# Side-chain replacements in a minibinder against a DUF6984 protein

The target is a DUF6984 family protein from Paraburkholderia, and the chain shown may be a single domain of it. Its binding site is a set of strands and adjoining loops where hydrophobic and charged side chains lie close together.

Target sequence: MLRQLTEGETAFIRQIASRLEPADGERLLSDLACARAESQLEDGSLVHFYLDGYVRPAHVGQHTFPFEGRLTDADGAAVCVLLFADPGNRLLELEFLRWADGYLQGPDWATLQIVVKPSPL

Starting binder, a helical design of 67 residues: MSEEIKEFIEKFGDEEDKILVLRILKYIRQGTAEEKLADIADDHDLSAEEIYYIYEKLREEVEREKQ

The predicted pose of the binder on its target:
């Protein structure tokens, strides 16, 4: 079911955009302004973004933005959050990876720290 | 996750490799792994043969957990 992005999702994406080259950051913020979200998994660990008026290119691949978030889950477990772009560099998906056993329970966005990922590109 | 899978993950020294394993395990447990393998391979610069080999090993470990 399509929904508005949460405050945490929005803030995370804005923080990534502020760290990108200006043109890339502006594009990401423009995408964010027209984005709606849909959780793809029951635990909420994969979120797909739909951009109003945009038809994505055929799925030939995807890539991460060069930053990741680190958070704490509701039970104290470490969580990594990744942001993905499609081949046109448009906002595509957000994914949580829990570093402990079990399903994602409720990531605490107040604990968010952004770290640089080395890009293979 | 079982202690065997935790030990398997801890053997990887590279955080990127640990992320790869965690992603595949998540999707295996969610029942959608085969649909996601191509995307994961692209994200981690792996060939179809490499991602499938890793997937099969992890699928076997998850099946062992259920027994």
């Amino acid at each position: 079911m399509l929904r508005q992005l949460t405050e945490g999702e929005t803030a995370f994406i804005r923080q990534i955009a502020s760290r990108l080259e200006p043109a890339d950051g502006e594009r990401l913020l423009s995408d964010l302004a027209c984005a709606r979200a849909e959780s793809q998994l029951e635990d909420g660990s994969l979120v797909h973004f739909y951009l109003d008026g945009y038809v994505r290119p055929a799925h030939v691949g995807q890539h991460t933005f060069p930053f990741e978030g680190r958070l704490t889950d509701a039970d104290g477990a470490a969580v990594c959050v990744l942001l993905f772009a499609d081949p046109g560099n448009r906002l595509l998906e957000l994914e949580f990876l829990r570093w402990a056993d079990g399903y994602l329970q409720g990531p605490d966005w107040a604990t968010l720290q952004i770290v640089v990922k080395p890009s293979p590109l | 996750m079982s202690e065997e899978i935790k030990e398997f993950i801890e053997k990887f020294g590279d955080e990127e490799d640990k992320i790869l394993v965690l992603r595949i395990l998540k999707y295996i447990r969610q029942g959608t792994a085969e649909e996601k393998l191509a995307d994961i391979a692209d994200d981690h610069d792996l060939s179809a043969e490499e991602i499938y080999y890793i997937y099969e090993k992890l699928r076997e470990e998850v099946e062992r957990e259920k027994q």

The target's strands present Leu46, Phe84 and Leu97 alongside Glu68, Arg70, Glu93 and Glu95, while its loops supply Leu41, Gln62 and Trp99. Every structure and every effect on binding here is computed, not measured. Each variant is built on, and compared with, the best design so far, called the parent.

## The Trp99 and Gln62 loops

The first variant combines Lys18→Val with Asp42→Ser and is predicted to stabilize the complex greatly. In helix 2, valine rests against target Trp99, as lysine did. In helix 3, Asp42 lay against target Gly61, whereas serine hydrogen-bonds to the backbone of target Gln62. A nonpolar neighbour may suit the indole ring, and a small hydroxyl may suit the loop, but their contributions cannot be separated. This variant becomes the parent.

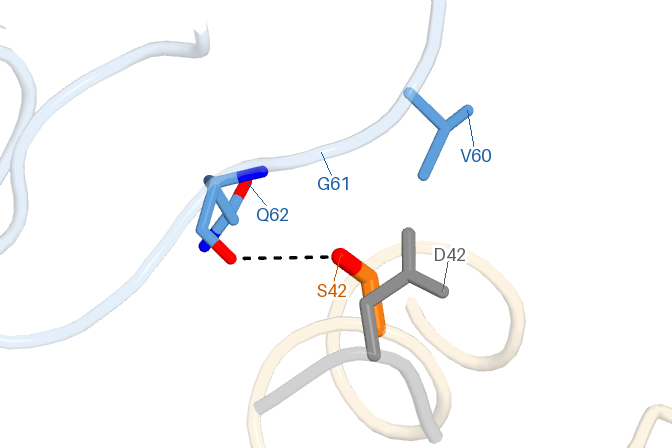
Binder Asp42→Ser beside target Val60, Gly61 and Gln62, with the old side chain gray, the new one orange and target residues blue. Here and below, any dashes link polar atoms that lie close in one sampled model; the discussion ignores those that don't recur across predictions.

## Around Glu95 and the supporting helices

Glu16→Pro with Lys26→Arg is inferior by the score. Lys26 forms a salt bridge with target Glu95 and hydrogen-bonds to target Ser45 and the backbones of Ser45 and Phe96. Arginine keeps most of these links but loses the Ser45 backbone bond, and the binder shifts. Proline removes only a glancing contact, though it may also strain helix 2.

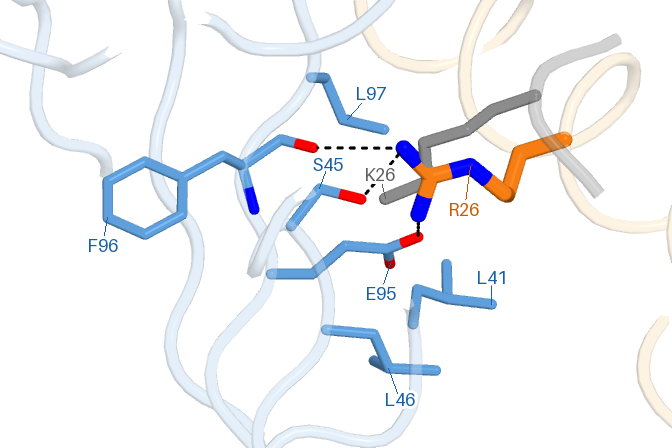
Binder Lys26→Arg among target Leu41, Ser45, Glu95, Phe96 and Leu97.

Lys11→Ser and Ala33→Pro together leave predicted stability about the same. Neither position holds a lasting contact with the target before or after, and the parent is retained.

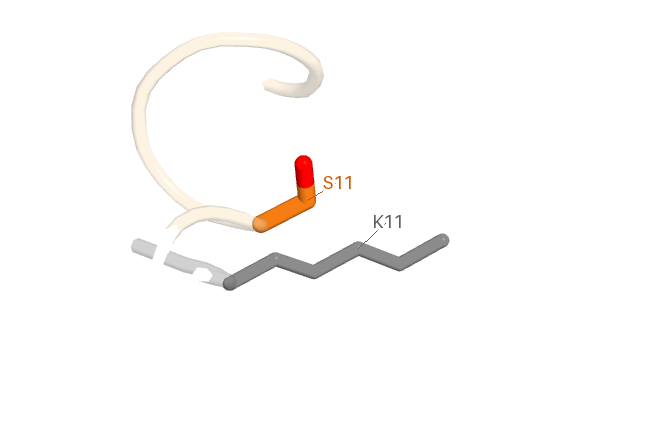
Binder Lys11→Ser, with no target residue near enough to draw.

Pairing Arg23→Tyr with Ser42→Met is predicted to destabilize the complex. Arg23 lies across target Phe84 and Leu97 and pairs its charge with Glu95. Tyrosine still hydrogen-bonds to that glutamate but gives up the salt bridge and the Phe84 contact. Methionine forfeits serine's bond to the target backbone, so either loss could matter.

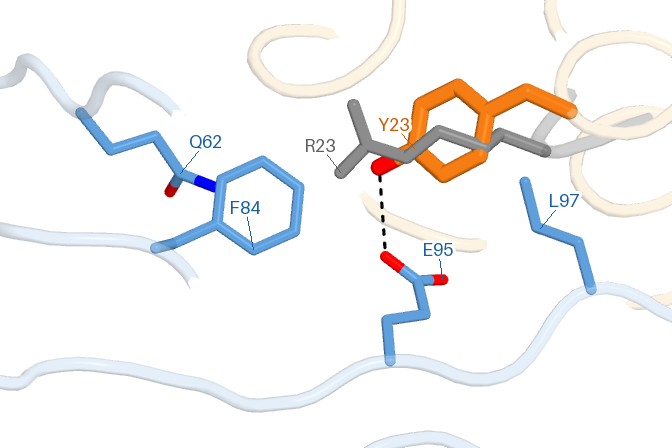
Binder Arg23→Tyr near target Gln62, Phe84, Glu95 and Leu97.

On its own, Lys36→Tyr is inferior to the parent by the score. A salt bridge with target Glu93 gives way to contact with target Leu46, which suggests that the charge pair is worth more here than an aromatic ring.

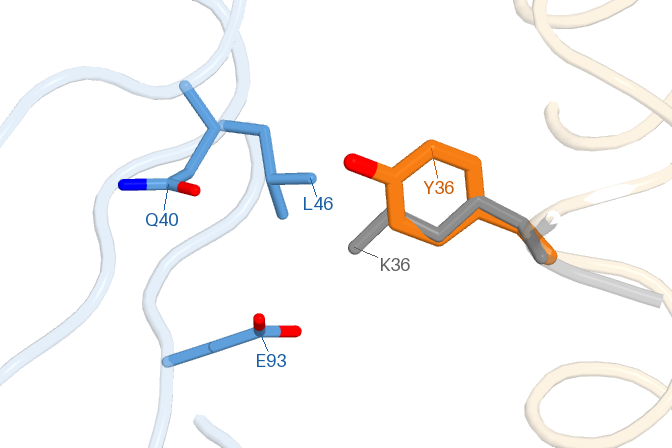
Binder Lys36→Tyr beside target Gln40, Leu46 and Glu93.

## The rim and the Gln62 loop

The prediction for Arg29→Gly with Ala38→Leu is a less stable complex. The old residues only graze target Tyr103 and Val60, respectively, and the new ones make no persistent contact. Binder Tyr27 also loses touch with target Leu41. These small changes explain little, though glycine may loosen helix 2.

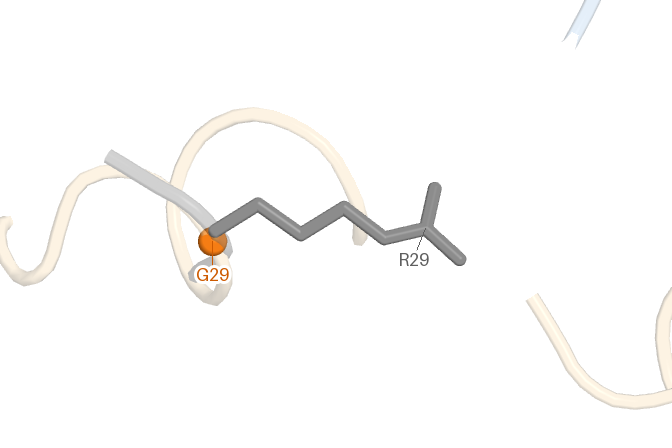
Binder Arg29→Gly, with no target residue in drawing range.

Arg29→Lys with Asp43→Thr is superior by the score and becomes the parent. Position 29 still only brushes target Tyr103. Threonine keeps aspartate's hydrogen bond to target Gln62 and its contact with Phe84, and adds a bond between its own backbone and that of Gln62. Binder Arg23 now bonds to that glutamine too. A compact, neutral side chain may seat the loop better, although this pair does not isolate the effect.

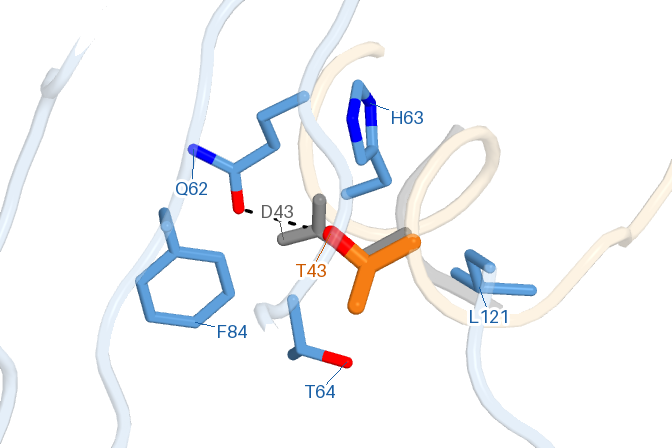
Binder Asp43→Thr near target Gln62, His63, Thr64 and Phe84.

Glu16→Asp makes no appreciable difference to the score and is not kept. Both acids form a salt bridge with target Lys117, so the shorter reach appears sufficient.

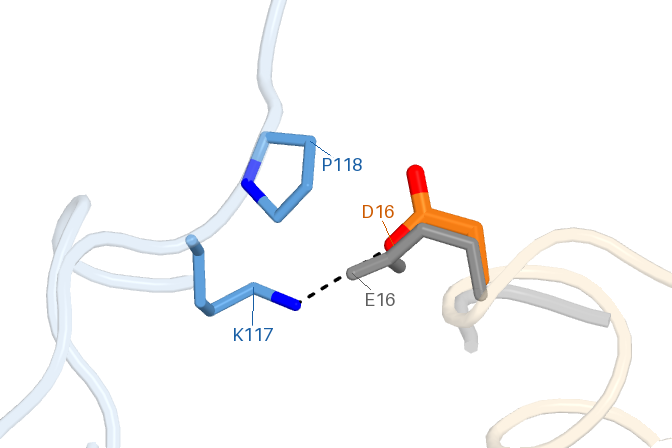
Binder Glu16→Asp beside target Lys117 and Pro118.

Asp39→Leu with the reversal Thr43→Asp comes out level with the parent, which stays. Either residue at 39 lies against target Gln62. Position 43 loses its backbone bond and binder Arg23 loses several contacts, while binder His44 gains one with target Leu121. Gains may offset losses, but the contacts do not settle this.

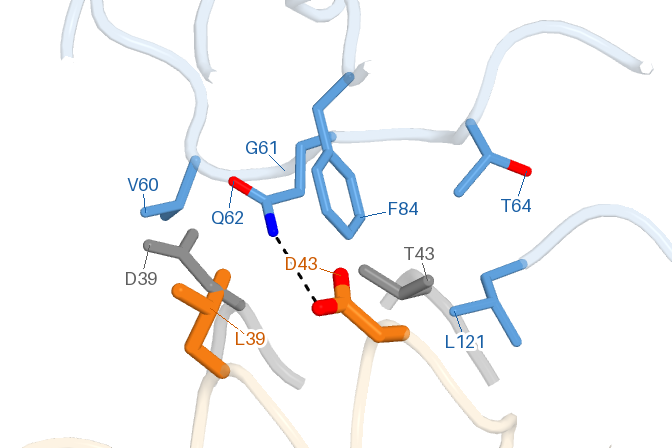
Binder Thr43→Asp and Asp39→Leu around target Gly61, Gln62, Phe84 and Leu121.

## Arg70, Trp99 and their neighbours

Glu15→Gln with Thr43→Gln is predicted to destabilize the complex severely. Glu15 forms a salt bridge with target Arg70 and touches Trp99, despite the nearby negative charge of target Glu68. Gln15 exchanges both contacts for a hydrogen bond to Glu68. Gln43 still reaches target Gln62 and Phe84 but lacks threonine's backbone bond. Both changes may contribute.

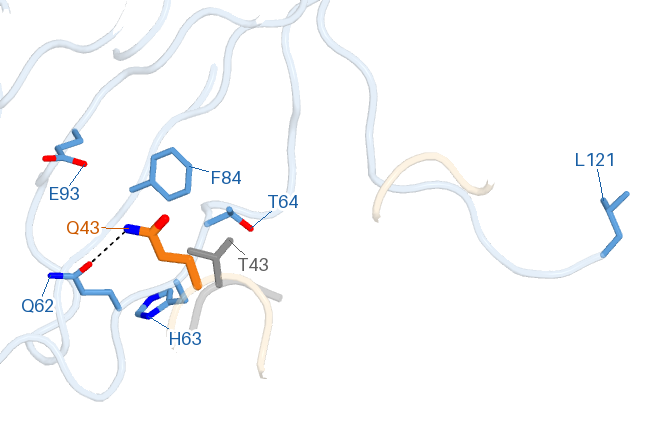
Binder Thr43→Gln near target Gln62, Thr64, Phe84 and Glu93.

With Glu15→Leu and Tyr27→His, predicted stability is essentially unchanged, and neither replacement is adopted. Leucine retains contact with target Trp99 while shedding both the attraction to Arg70 and the repulsion from Glu68. Histidine keeps the hydrogen bond to target Glu95 without tyrosine's broader packing. In this combination, the Arg70 salt bridge appears dispensable.

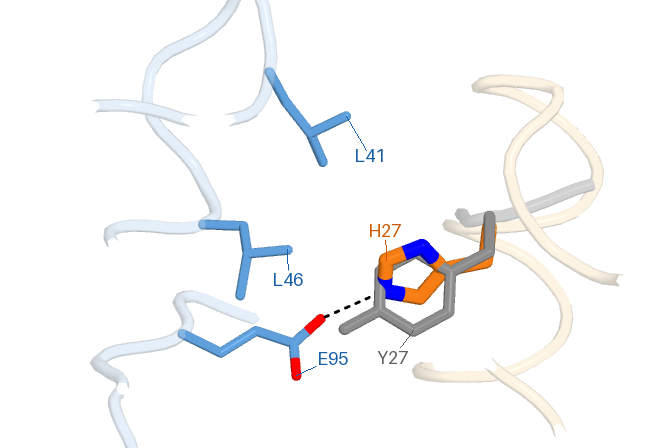
Binder Tyr27→His beside target Leu41, Leu46 and Glu95.

Lys6→Phe with Val18→Ile roughly ties with the parent and is set aside. Phenylalanine brings a previously unengaged helix 1 position onto target Trp99, which isoleucine touches as valine did. Extra hydrophobic bulk around this ring brings no evident benefit.

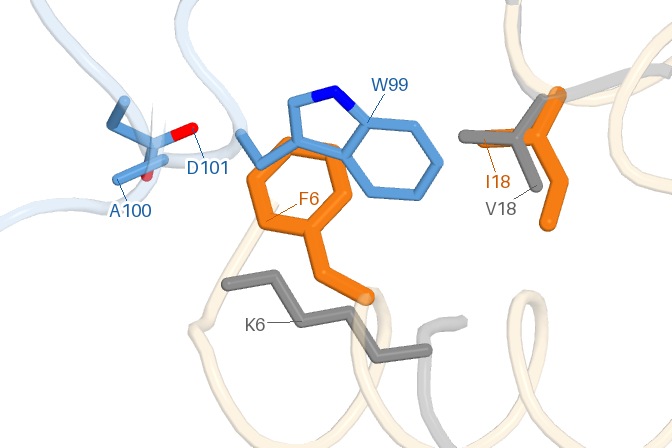
Binder Lys6→Phe and Val18→Ile near target Trp99, Ala100 and Asp101.

The single replacement Glu15→Asn is inferior by the score. Like glutamine, asparagine bonds to target Glu68 and leaves Arg70 and Trp99. The salt bridge from binder Lys36 to target Glu93 also disappears, so the cost may extend beyond this position.

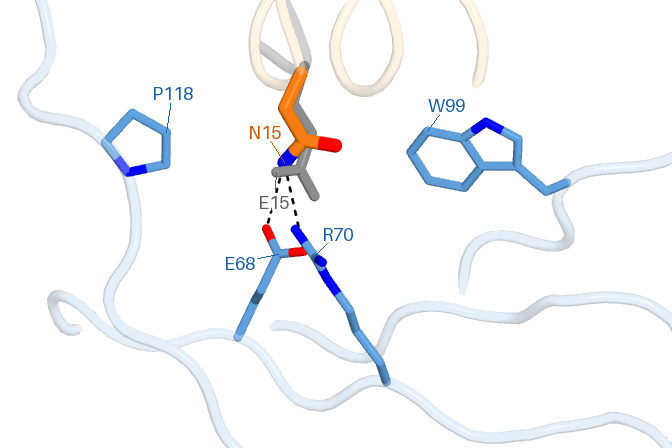
Binder Glu15→Asn among target Glu68, Arg70, Trp99 and Pro118.

Glu15→Met is predicted to destabilize the complex. Methionine lies against target Trp99 and Pro118 but cannot form the Arg70 salt bridge. Leucine lacked that bridge too, so charge is an incomplete explanation. Side-chain shape, or the histidine that accompanied leucine, may account for the difference.

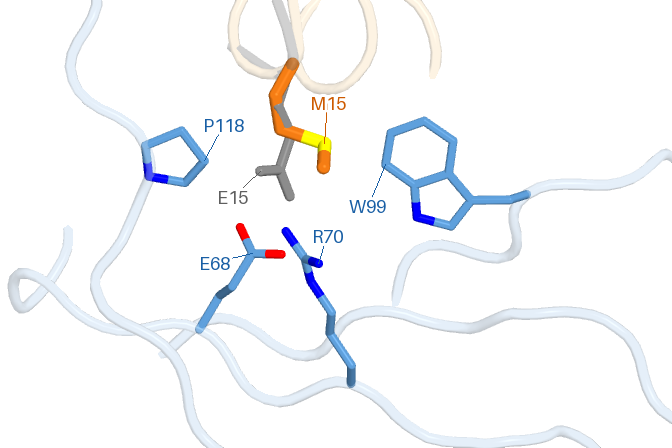
Binder Glu15→Met with target Glu68, Arg70, Trp99 and Pro118.

## Along helices 2 and 3

The reversal Lys29→Arg has little effect on the score, and lysine stays. Both residues merely skim target Tyr103. This points to Thr43 as the likely source of the earlier gain from Arg29→Lys with Asp43→Thr.

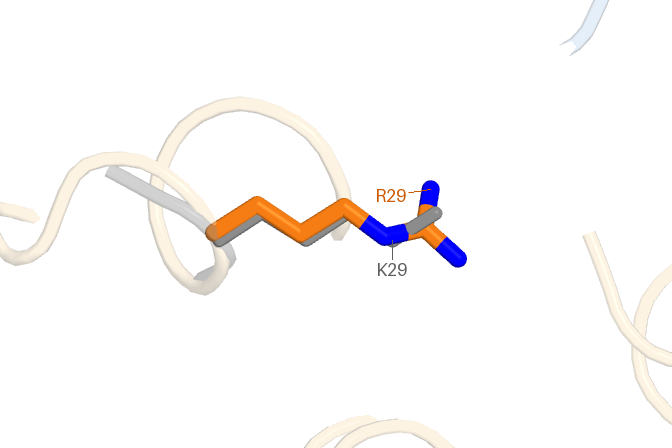
Binder Lys29→Arg, with no target residue close enough to show.

Glu15→Asp with Lys26→Ile is far inferior by the score. Aspartate holds none of glutamate's contacts. Isoleucine cannot reproduce lysine's polar links to target Ser45, Glu95 and Phe96, and instead meets Leu97 and Trp99 as the binder adopts a different pose. Losing the lysine anchor is a plausible cause, but position 15 may share responsibility.

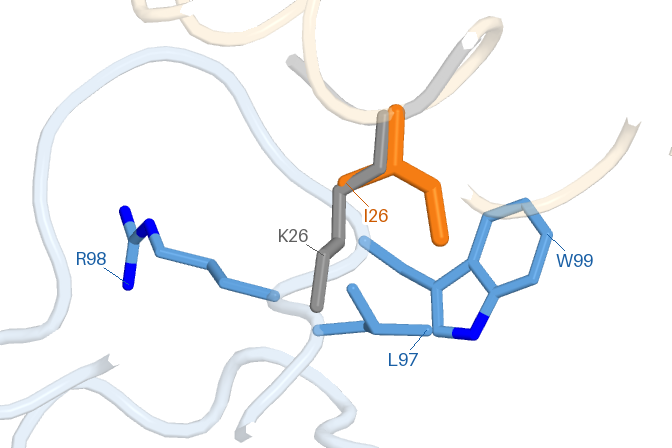
Binder Lys26→Ile near target Leu97, Arg98 and Trp99, with the old binder laid onto the new pose.

Leu37→Lys is predicted to stabilize the complex and is carried forward. Neither side chain has a sustained contact with the target. Elsewhere, binder Lys36 gains contact with target Leu46, binder Asp39 approaches the like-charged target Glu93, and binder Tyr27 leaves target Leu41. These mixed changes do not clearly explain the gain, which may be indirect.

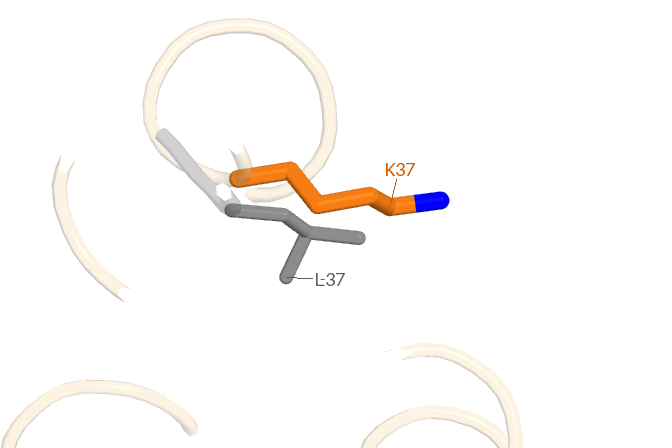
Binder Leu37→Lys, with no target residue near enough to appear.

## The whole interface

The best design carries Lys18→Val, Arg29→Lys, Leu37→Lys, Asp42→Ser and Asp43→Thr. It is far superior to the start by the score, and its interface is predicted with confidence.

Final sequence: MSEEIKEFIEKFGDEEDVILVLRILKYIKQGTAEEKKADIASTHDLSAEEIYYIYEKLREEVEREKQ

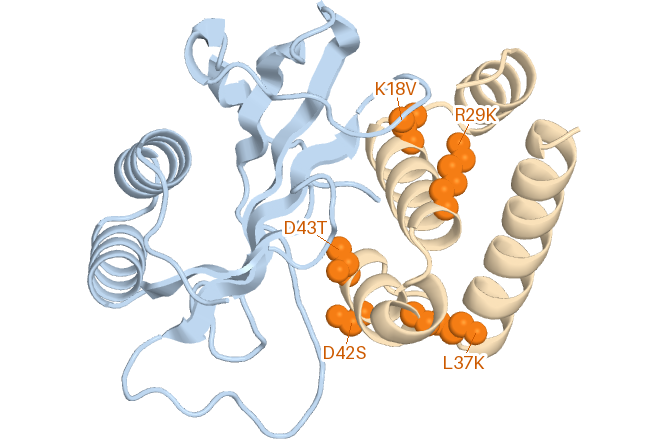
The final complex, with the target pale blue, the binder pale orange and side chains that differ from the start as orange spheres.

The predictions favor a binder that meets the target's acidic strands with long, positive side chains: Arg23 and Lys26 at target Glu95, and Lys36 at target Glu93. Lysine appears especially suited to position 26, where it also bonds to the target backbone. Beside these, moderate aliphatic residues cover the hydrophobic surface, with binder Val18 and Leu22 on target Trp99 and binder Ile19 on target Leu82 and Leu97. At the target's Gln62 loop, the favored designs place small hydroxyl residues, Ser42 and Thr43. Glutamate remains the best-supported choice at binder position 15, facing target Arg70, although leucine is tolerated in one pairing.

The predictions argue against tyrosine at binder position 36 and asparagine or methionine at 15. With less certainty, because the replacements came in pairs, they also discourage replacing Arg23 or Lys26, putting long side chains at 42 or 43, and introducing glycine or proline into helix 2.